The target is the UPF0125 protein HRUBRA_00665 from Gammaproteobacteria: MSDGKLIAVEVAYALPERQLIVPLEVTAGTTALEAAQQSGIEQEFPGLVIDAGTHLGVFGQAVPPQQPLKAGDRVEIYRGLKADPKAARKARAEKAKARRAGEDGAEEP

The starting design is a 75-residue minibinder: QDYLEDYPGAQVLDLEDEDDGIEIVALSSRARYGPNIRPTRLADDLYLVVFRFTDDDEAFDFAEALNDAFEKRFQ

Folding the sequences together gives this model.
Amino acid sequence: MSDGKLIAVEVAYALPERQLIVPLEVTAGTTALEAAQQSGIEQEFPGLVIDAGTHLGVFGQAVPPQQPLKAGDRVEIYRGLKADPKAARKARAEKAKARRAGEDGAEEP
Amino acid sequence: QDYLEDYPGAQVLDLEDEDDGIEIVALSSRARYGPNIRPTRLADDLYLVVFRFTDDDEAFDFAEALNDAFEKRFQ
């Protein structure tokens, strides 16, 4: 299936504090996972592991790791959920509760 | 809620807990601007978007809805 032609693609990964887009050329028929791994972007972010379980997208659309790419595609690597909204809701409630308790204690005569 | 239709496929990257509200940082293929929405363009169809909420329940409901929709795309 591969015809050996090179296509230009990009691989992107973003954290709130750091974002990187790596341009690269891959053999036609290269998959989203293969391009992400060939890009070297994993070396640029400590703790990023790119494997078959990694969530990948192309222009905001989820793709399976075996999705063949087209010229001009940008593979987007999505990290696992680090900002768990349910955990964040609980943490904010605990912080607000602790602040009210501290204010009550500070107002003691 | 209206934000969900404007930001299909967005990934929540972080929630920043402030005394007067919550900021949600997301990666999105689209951007709409507003007084409580601060997009930064990274590339064509790739934006880092900060949403500001003053109501905690609205913020967390939005973030949970975004995250749920995002995860369903990988089922």

The site has three parts. The binder's sheet and a loop meet target Ala14, Leu15, Pro16, Gln19, Arg74 and Glu76. The largely acidic first half of its helix faces a basic target helix bearing Pro85, Lys86, Arg89 and Arg92. The far end of the binder's helix rests against target His55, Leu56, Ala62 and Tyr78. All structures and binding outcomes here are predictions, with no experimental measurements behind them. Substitutions always refer to the binder.

For Phe74→Thr, predicted binding is lower than for the starting design. At the end of the binder's helix, the phenyl ring lies against target His55, Leu56, Ala62 and Tyr78, whereas threonine reaches only Ala62. The small, polar side chain probably leaves too much of this patch uncovered. The starting design remains the current lead.

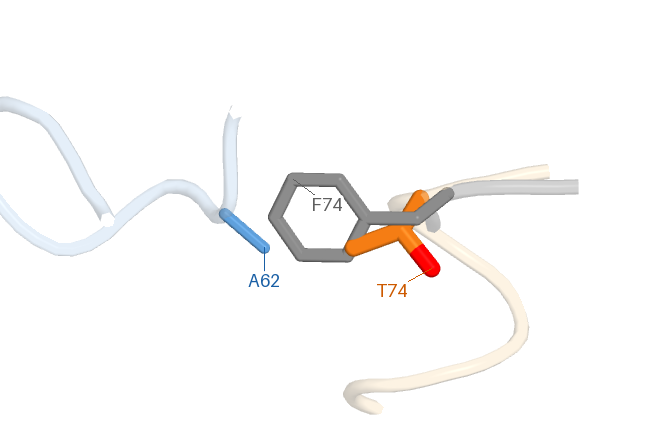
Phe74→Thr beside target Ala62, with the old binder overlaid on the new pose, the old side chain gray, the new one orange and the target blue. Here and below, any dashes link polar atoms that lie close in one sampled model; the text goes by what most predictions agree on, which may be fewer bonds.

Put simply, Ser29→Tyr/Phe70→Thr is predicted to make the binder stick less tightly. In a binder loop, serine only grazes target Phe59 and Gly60, while tyrosine settles against them and reaches Glu76 and Tyr78. On the helix, however, Thr70 loses the ring's contact with target Tyr78, and binder Leu46 trades target Glu76 for Ile21. Losing the ring may outweigh the loop's gains, but the effects cannot be separated. Neither substitution is kept.

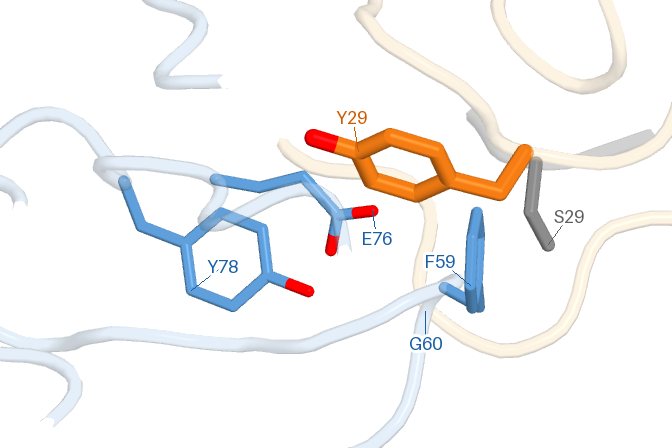
Ser29→Tyr with target Phe59, Gly60, Glu76 and Tyr78.

Following Phe60→Asp, the binder is expected to bind about as strongly as before, and the current lead stands. The ring's packing against target Ala88, Arg89 and Arg92 gives way to contact with Lys86 and a salt bridge to Arg89. Binder Asp17 and Asp56 also pair with that arginine, Asp56 giving up its bridge to target Arg92. On so basic a surface, charge pairing may make up for lost packing.

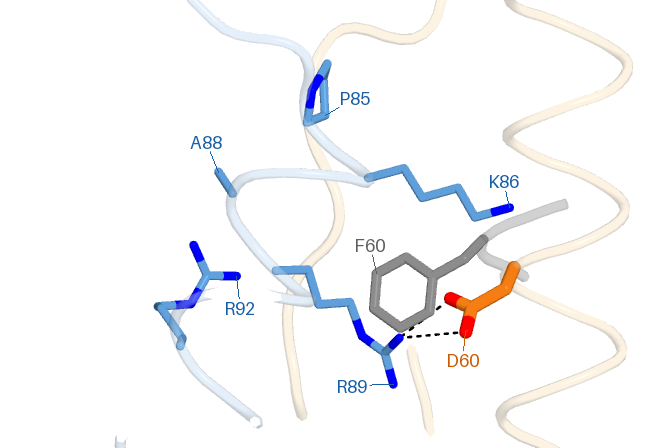
Phe60→Asp with target Pro85, Lys86, Ala88, Arg89 and Arg92.

Given Asp45→Gly, the design is expected to roughly equal the current lead and is not adopted. This loop position loses its backbone hydrogen bond to target Arg74, and binder Leu15 leaves target Pro85. Neither contact appears essential.

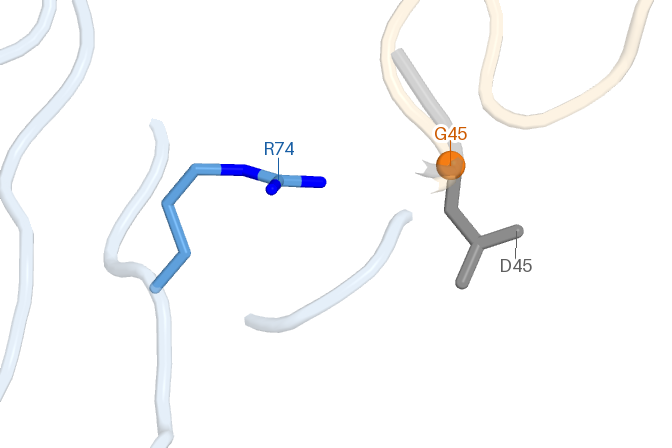
Asp45→Gly beside target Arg74.

For Glu18→Asn/Asn67→Gln, modelled binding is steady, so the pair is set aside. In the binder's first strand, position 18 loses its backbone hydrogen bond to target Arg92. On the helix, the longer amide of Gln67 rests on target Pro85 as asparagine does.

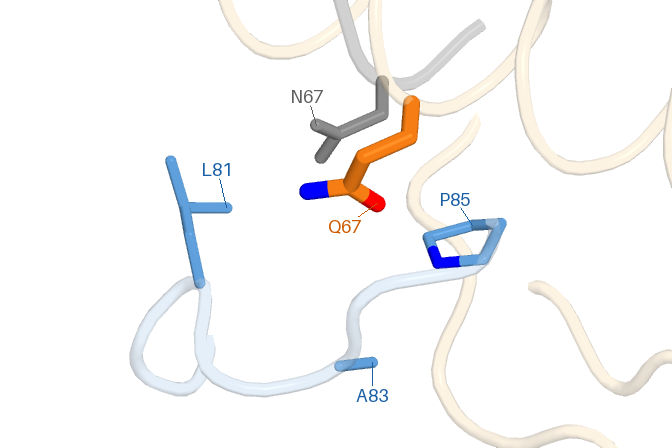
Asn67→Gln with target Leu81, Ala83 and Pro85.

Glu18→Lys leaves the binder predicted to stick much as before, and is not kept. The backbone hydrogen bond to target Arg92 disappears again, and lysine finds no lasting partner. With even a charge reversal tolerated, this position seems to contribute little.

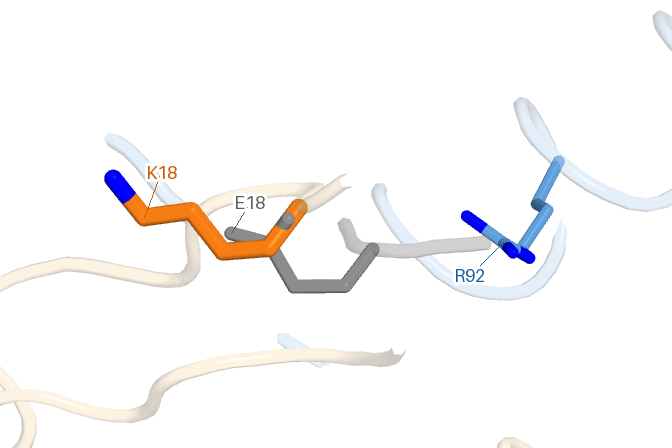
Glu18→Lys near target Arg92.

Following Ala43→Glu, the binder is predicted to bind more weakly. Alanine, in the third strand, only brushes target Ile21 and Arg74. Glutamate makes fuller contact with Ile21 but brings its negative charge close to target Glu10. Repulsion between the acids is the likely cost, and alanine stays.

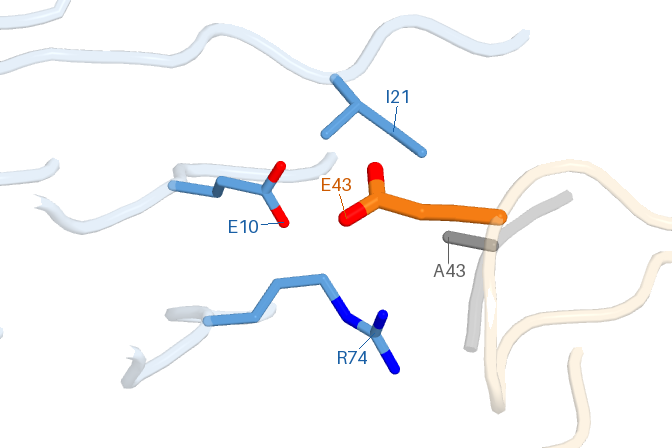
Ala43→Glu with target Glu10, Ile21 and Arg74.

Given Asp17→Glu/Glu71→Lys, the design is expected to match the current lead, which is retained. The longer acid at strand position 17 preserves the packing and salt bridge with target Arg92, and helix position 71 has no persistent target contact with either charge. Elsewhere, binder Val12 picks up target Leu81 while binder Leu15 lets go of target Pro85.

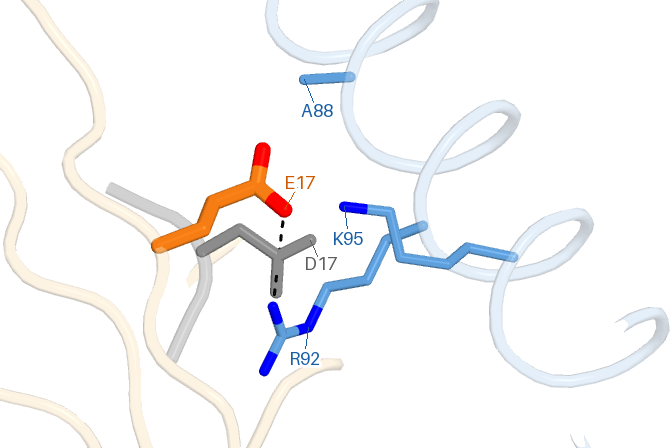
Asp17→Glu with target Ala88, Arg92 and Lys95.

For Asp17→Glu/Arg73→Met, predicted binding is higher, and this design becomes the current lead. Near the end of the binder's helix, Arg73 only skims target Gly60 and Ala62, whereas methionine lies against Gln61 and Ala62. Its flexible, nonpolar chain plausibly extends the patch formed by binder Phe74. Glu17 makes just glancing contact with target Ala88 and Arg92 in this model. Since it brings no gain when paired with Lys71, Met73 is the likelier contributor, although neither is tested alone.

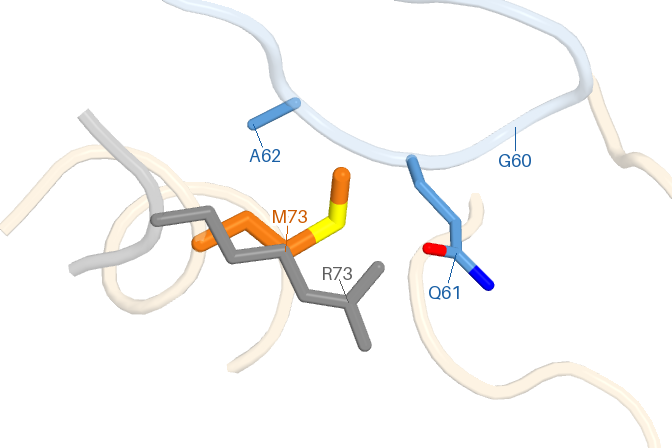
Arg73→Met with target Gly60, Gln61 and Ala62.

Val50→Arg is predicted to make the binder stick more tightly, and is carried forward. Valine, in the fourth strand, has no stable contact with the target, and arginine only just reaches target Pro16. So light a touch does not explain the gain.

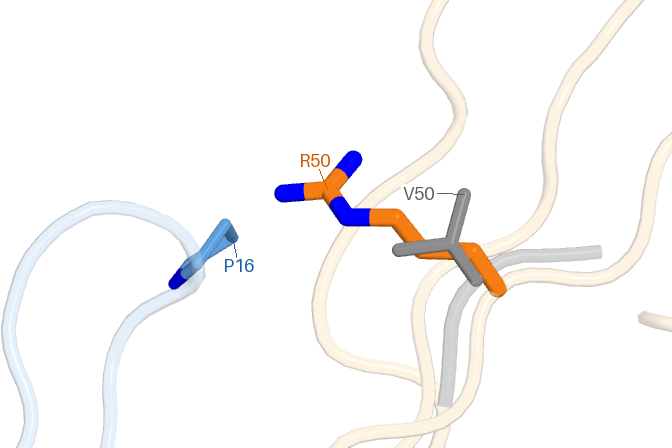
Val50→Arg near target Pro16.

Following Ser28→Ala/Asp44→Pro, computed binding is about as strong as before, and neither substitution is taken up. Strand position 28 stays off the interface. In the loop, Pro44 keeps the backbone hydrogen bond to target Arg74, which suggests that this contact has no need of an acidic side chain.

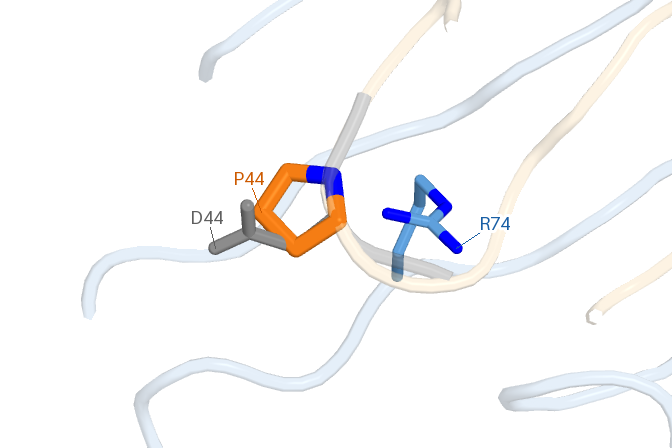
Asp44→Pro beside target Arg74.

Given Ile37→Val, the design is expected to be on a par with the current lead, so isoleucine stays. Neither residue engages the target from this third-strand position, and valine preserves the branched, nonpolar character that suits a strand.

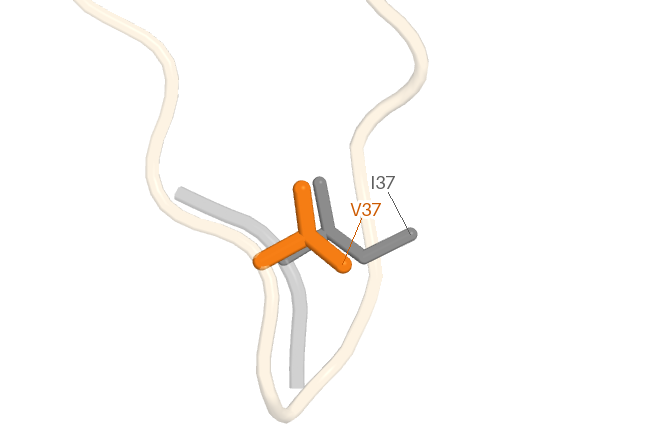
Ile37→Val, with no target residue close enough to be drawn.

For Gln11→Asn, modelled binding is higher, and the substitution joins the current lead. In the first strand, glutamine leans on target Tyr78 and hydrogen-bonds to its backbone. Asparagine, one methylene shorter, keeps the packing but bonds to the backbone of target Arg79 instead. Binder Leu13, Leu27 and Leu46 gain contact with target Arg79, Tyr78 and Glu76 respectively, while binder Met73 loses target Gln61. The shorter amide may let the sheet seat more closely.

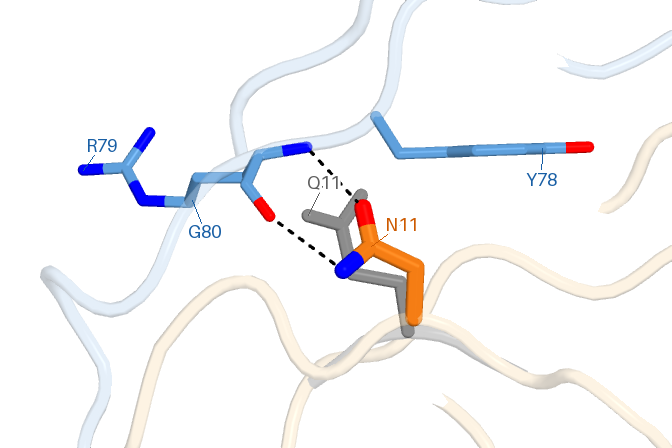
Gln11→Asn with target Tyr78, Arg79 and Gly80.

Put simply, Glu16→Leu/Leu46→Gln is predicted to make the binder stick far less tightly, and is dropped. In the fourth strand, Leu46 presses against target Arg74 and Glu76, whereas glutamine only grazes these, Ala12 and Ile21. First-strand position 16 loses a faint contact with target Pro16. Binder Leu48 gains that proline, but binder Leu13 loses target Ala14. Replacing a packed leucine with a polar amide is a plausible cause, though Leu16 may share the blame.

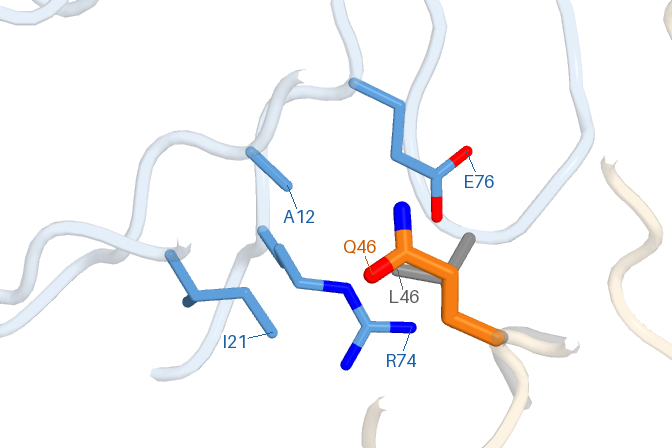
Leu46→Gln with target Ala12, Ile21, Arg74 and Glu76.

Following Glu17→Tyr/Phe70→Thr, the binder is expected to bind far more weakly, and the pair is discarded. In the current lead, Glu17 lies along target Arg92 and forms a salt bridge with it, while uncharged tyrosine merely brushes Ala88. Thr70 still meets target Tyr78 but no longer His55. Binder Glu18 also loses its backbone bond to target Arg92, and binder Leu27 its contact with target Tyr78. Both designs containing Thr70 fare worse, which hints that the ring matters, but each carries a second substitution.

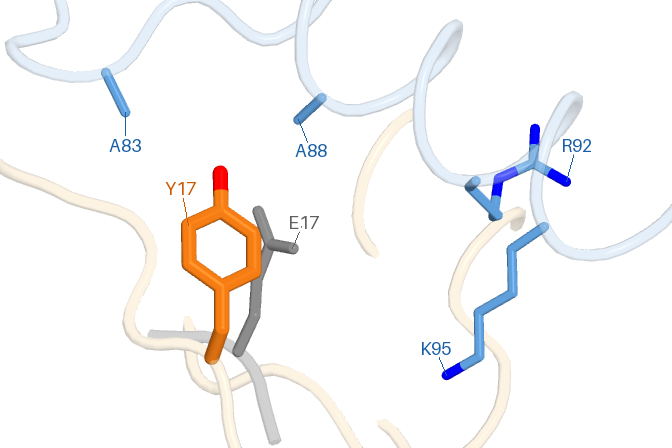
Glu17→Tyr with target Ala83, Ala88, Arg92 and Lys95.

Given Phe60→Trp, the design is expected to fall short of the current lead, so phenylalanine stays. The indole retains target Ala88, Arg89 and Arg92 and adds Pro85, and binder Arg50 gains a hydrogen bond to the backbone of target Pro16. Yet target Arg92 loses its backbone bond with binder Glu18 and its packing with binder Ile22 and Asp56. As the smaller aspartate is tolerated here, the extra bulk probably disturbs the arrangement around that arginine.

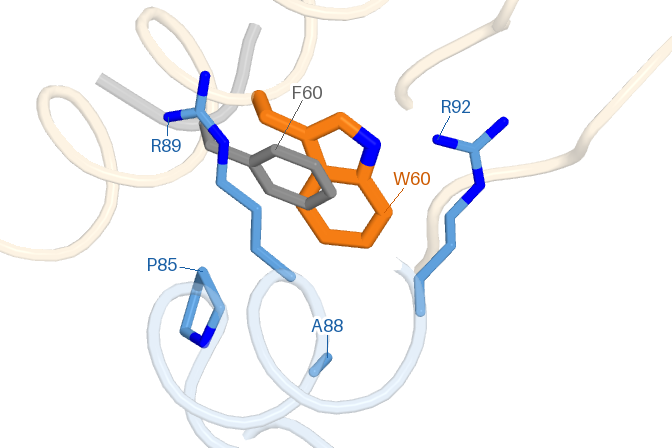
Phe60→Trp with target Pro85, Ala88, Arg89 and Arg92.

For Glu17→Gln, predicted binding holds steady, and glutamate is retained. Glutamine still lies along target Arg92 and replaces the salt bridge with a hydrogen bond. A polar partner of similar reach seems sufficient, even without the charge.

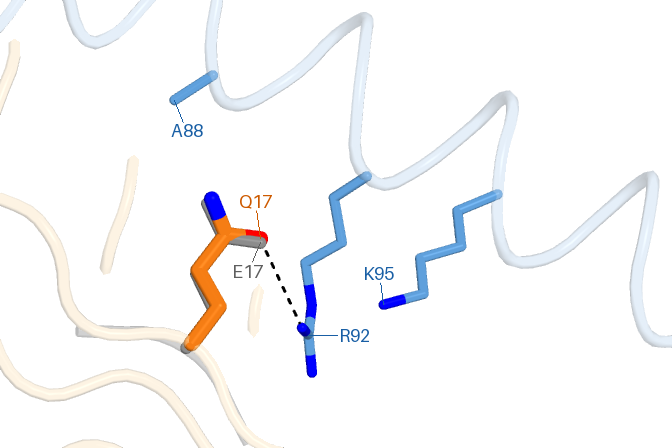
Glu17→Gln with target Ala88, Arg92 and Lys95.

The best design overall carries Gln11→Asn/Asp17→Glu/Val50→Arg/Arg73→Met. It is predicted to bind far better than the starting design, and its interface is modelled with confidence.

Its sequence is: QDYLEDYPGANVLDLEEEDDGIEIVALSSRARYGPNIRPTRLADDLYLVRFRFTDDDEAFDFAEALNDAFEKMFQ

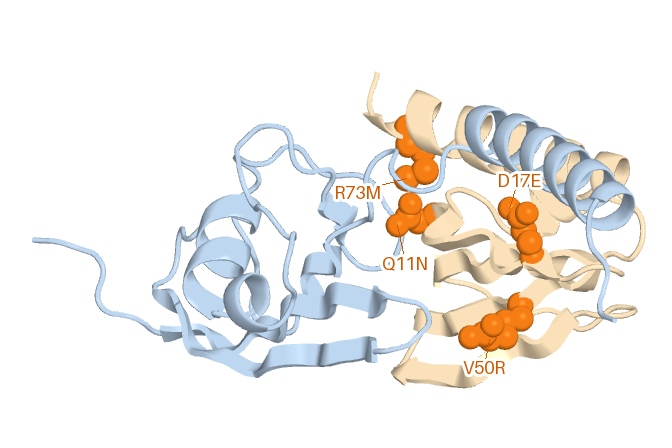
The final complex, with the target pale blue, the binder pale orange and the side chains that differ from the start shown as orange spheres.

The predictions favor a binder that covers target His55, Leu56, Ala62 and Tyr78 with large nonpolar side chains. The evidence is clearest for binder Phe74, while support for Phe70 and Met73 comes from paired substitutions. On the binder's sheet, they favor a short amide at position 11 that bonds to the backbone of target Arg79, with leucines at 13, 27 and 46 supplying packing. Arginine at binder position 50 is also preferred, for reasons the contacts leave open.

Against the target's basic helix, the models place binder acids at 56, 57, 61 and 64, and accept either an acid or glutamine at 17 to engage target Arg92. Binder position 60 takes phenylalanine or aspartate, and positions 18, 37, 44 and 45 tolerate the substitutions tried. The predictions argue against a small polar residue at 74, an acid at 43 beside target Glu10 and tryptophan at 60, and more tentatively against threonine at 70, glutamine at 46 and tyrosine at 17.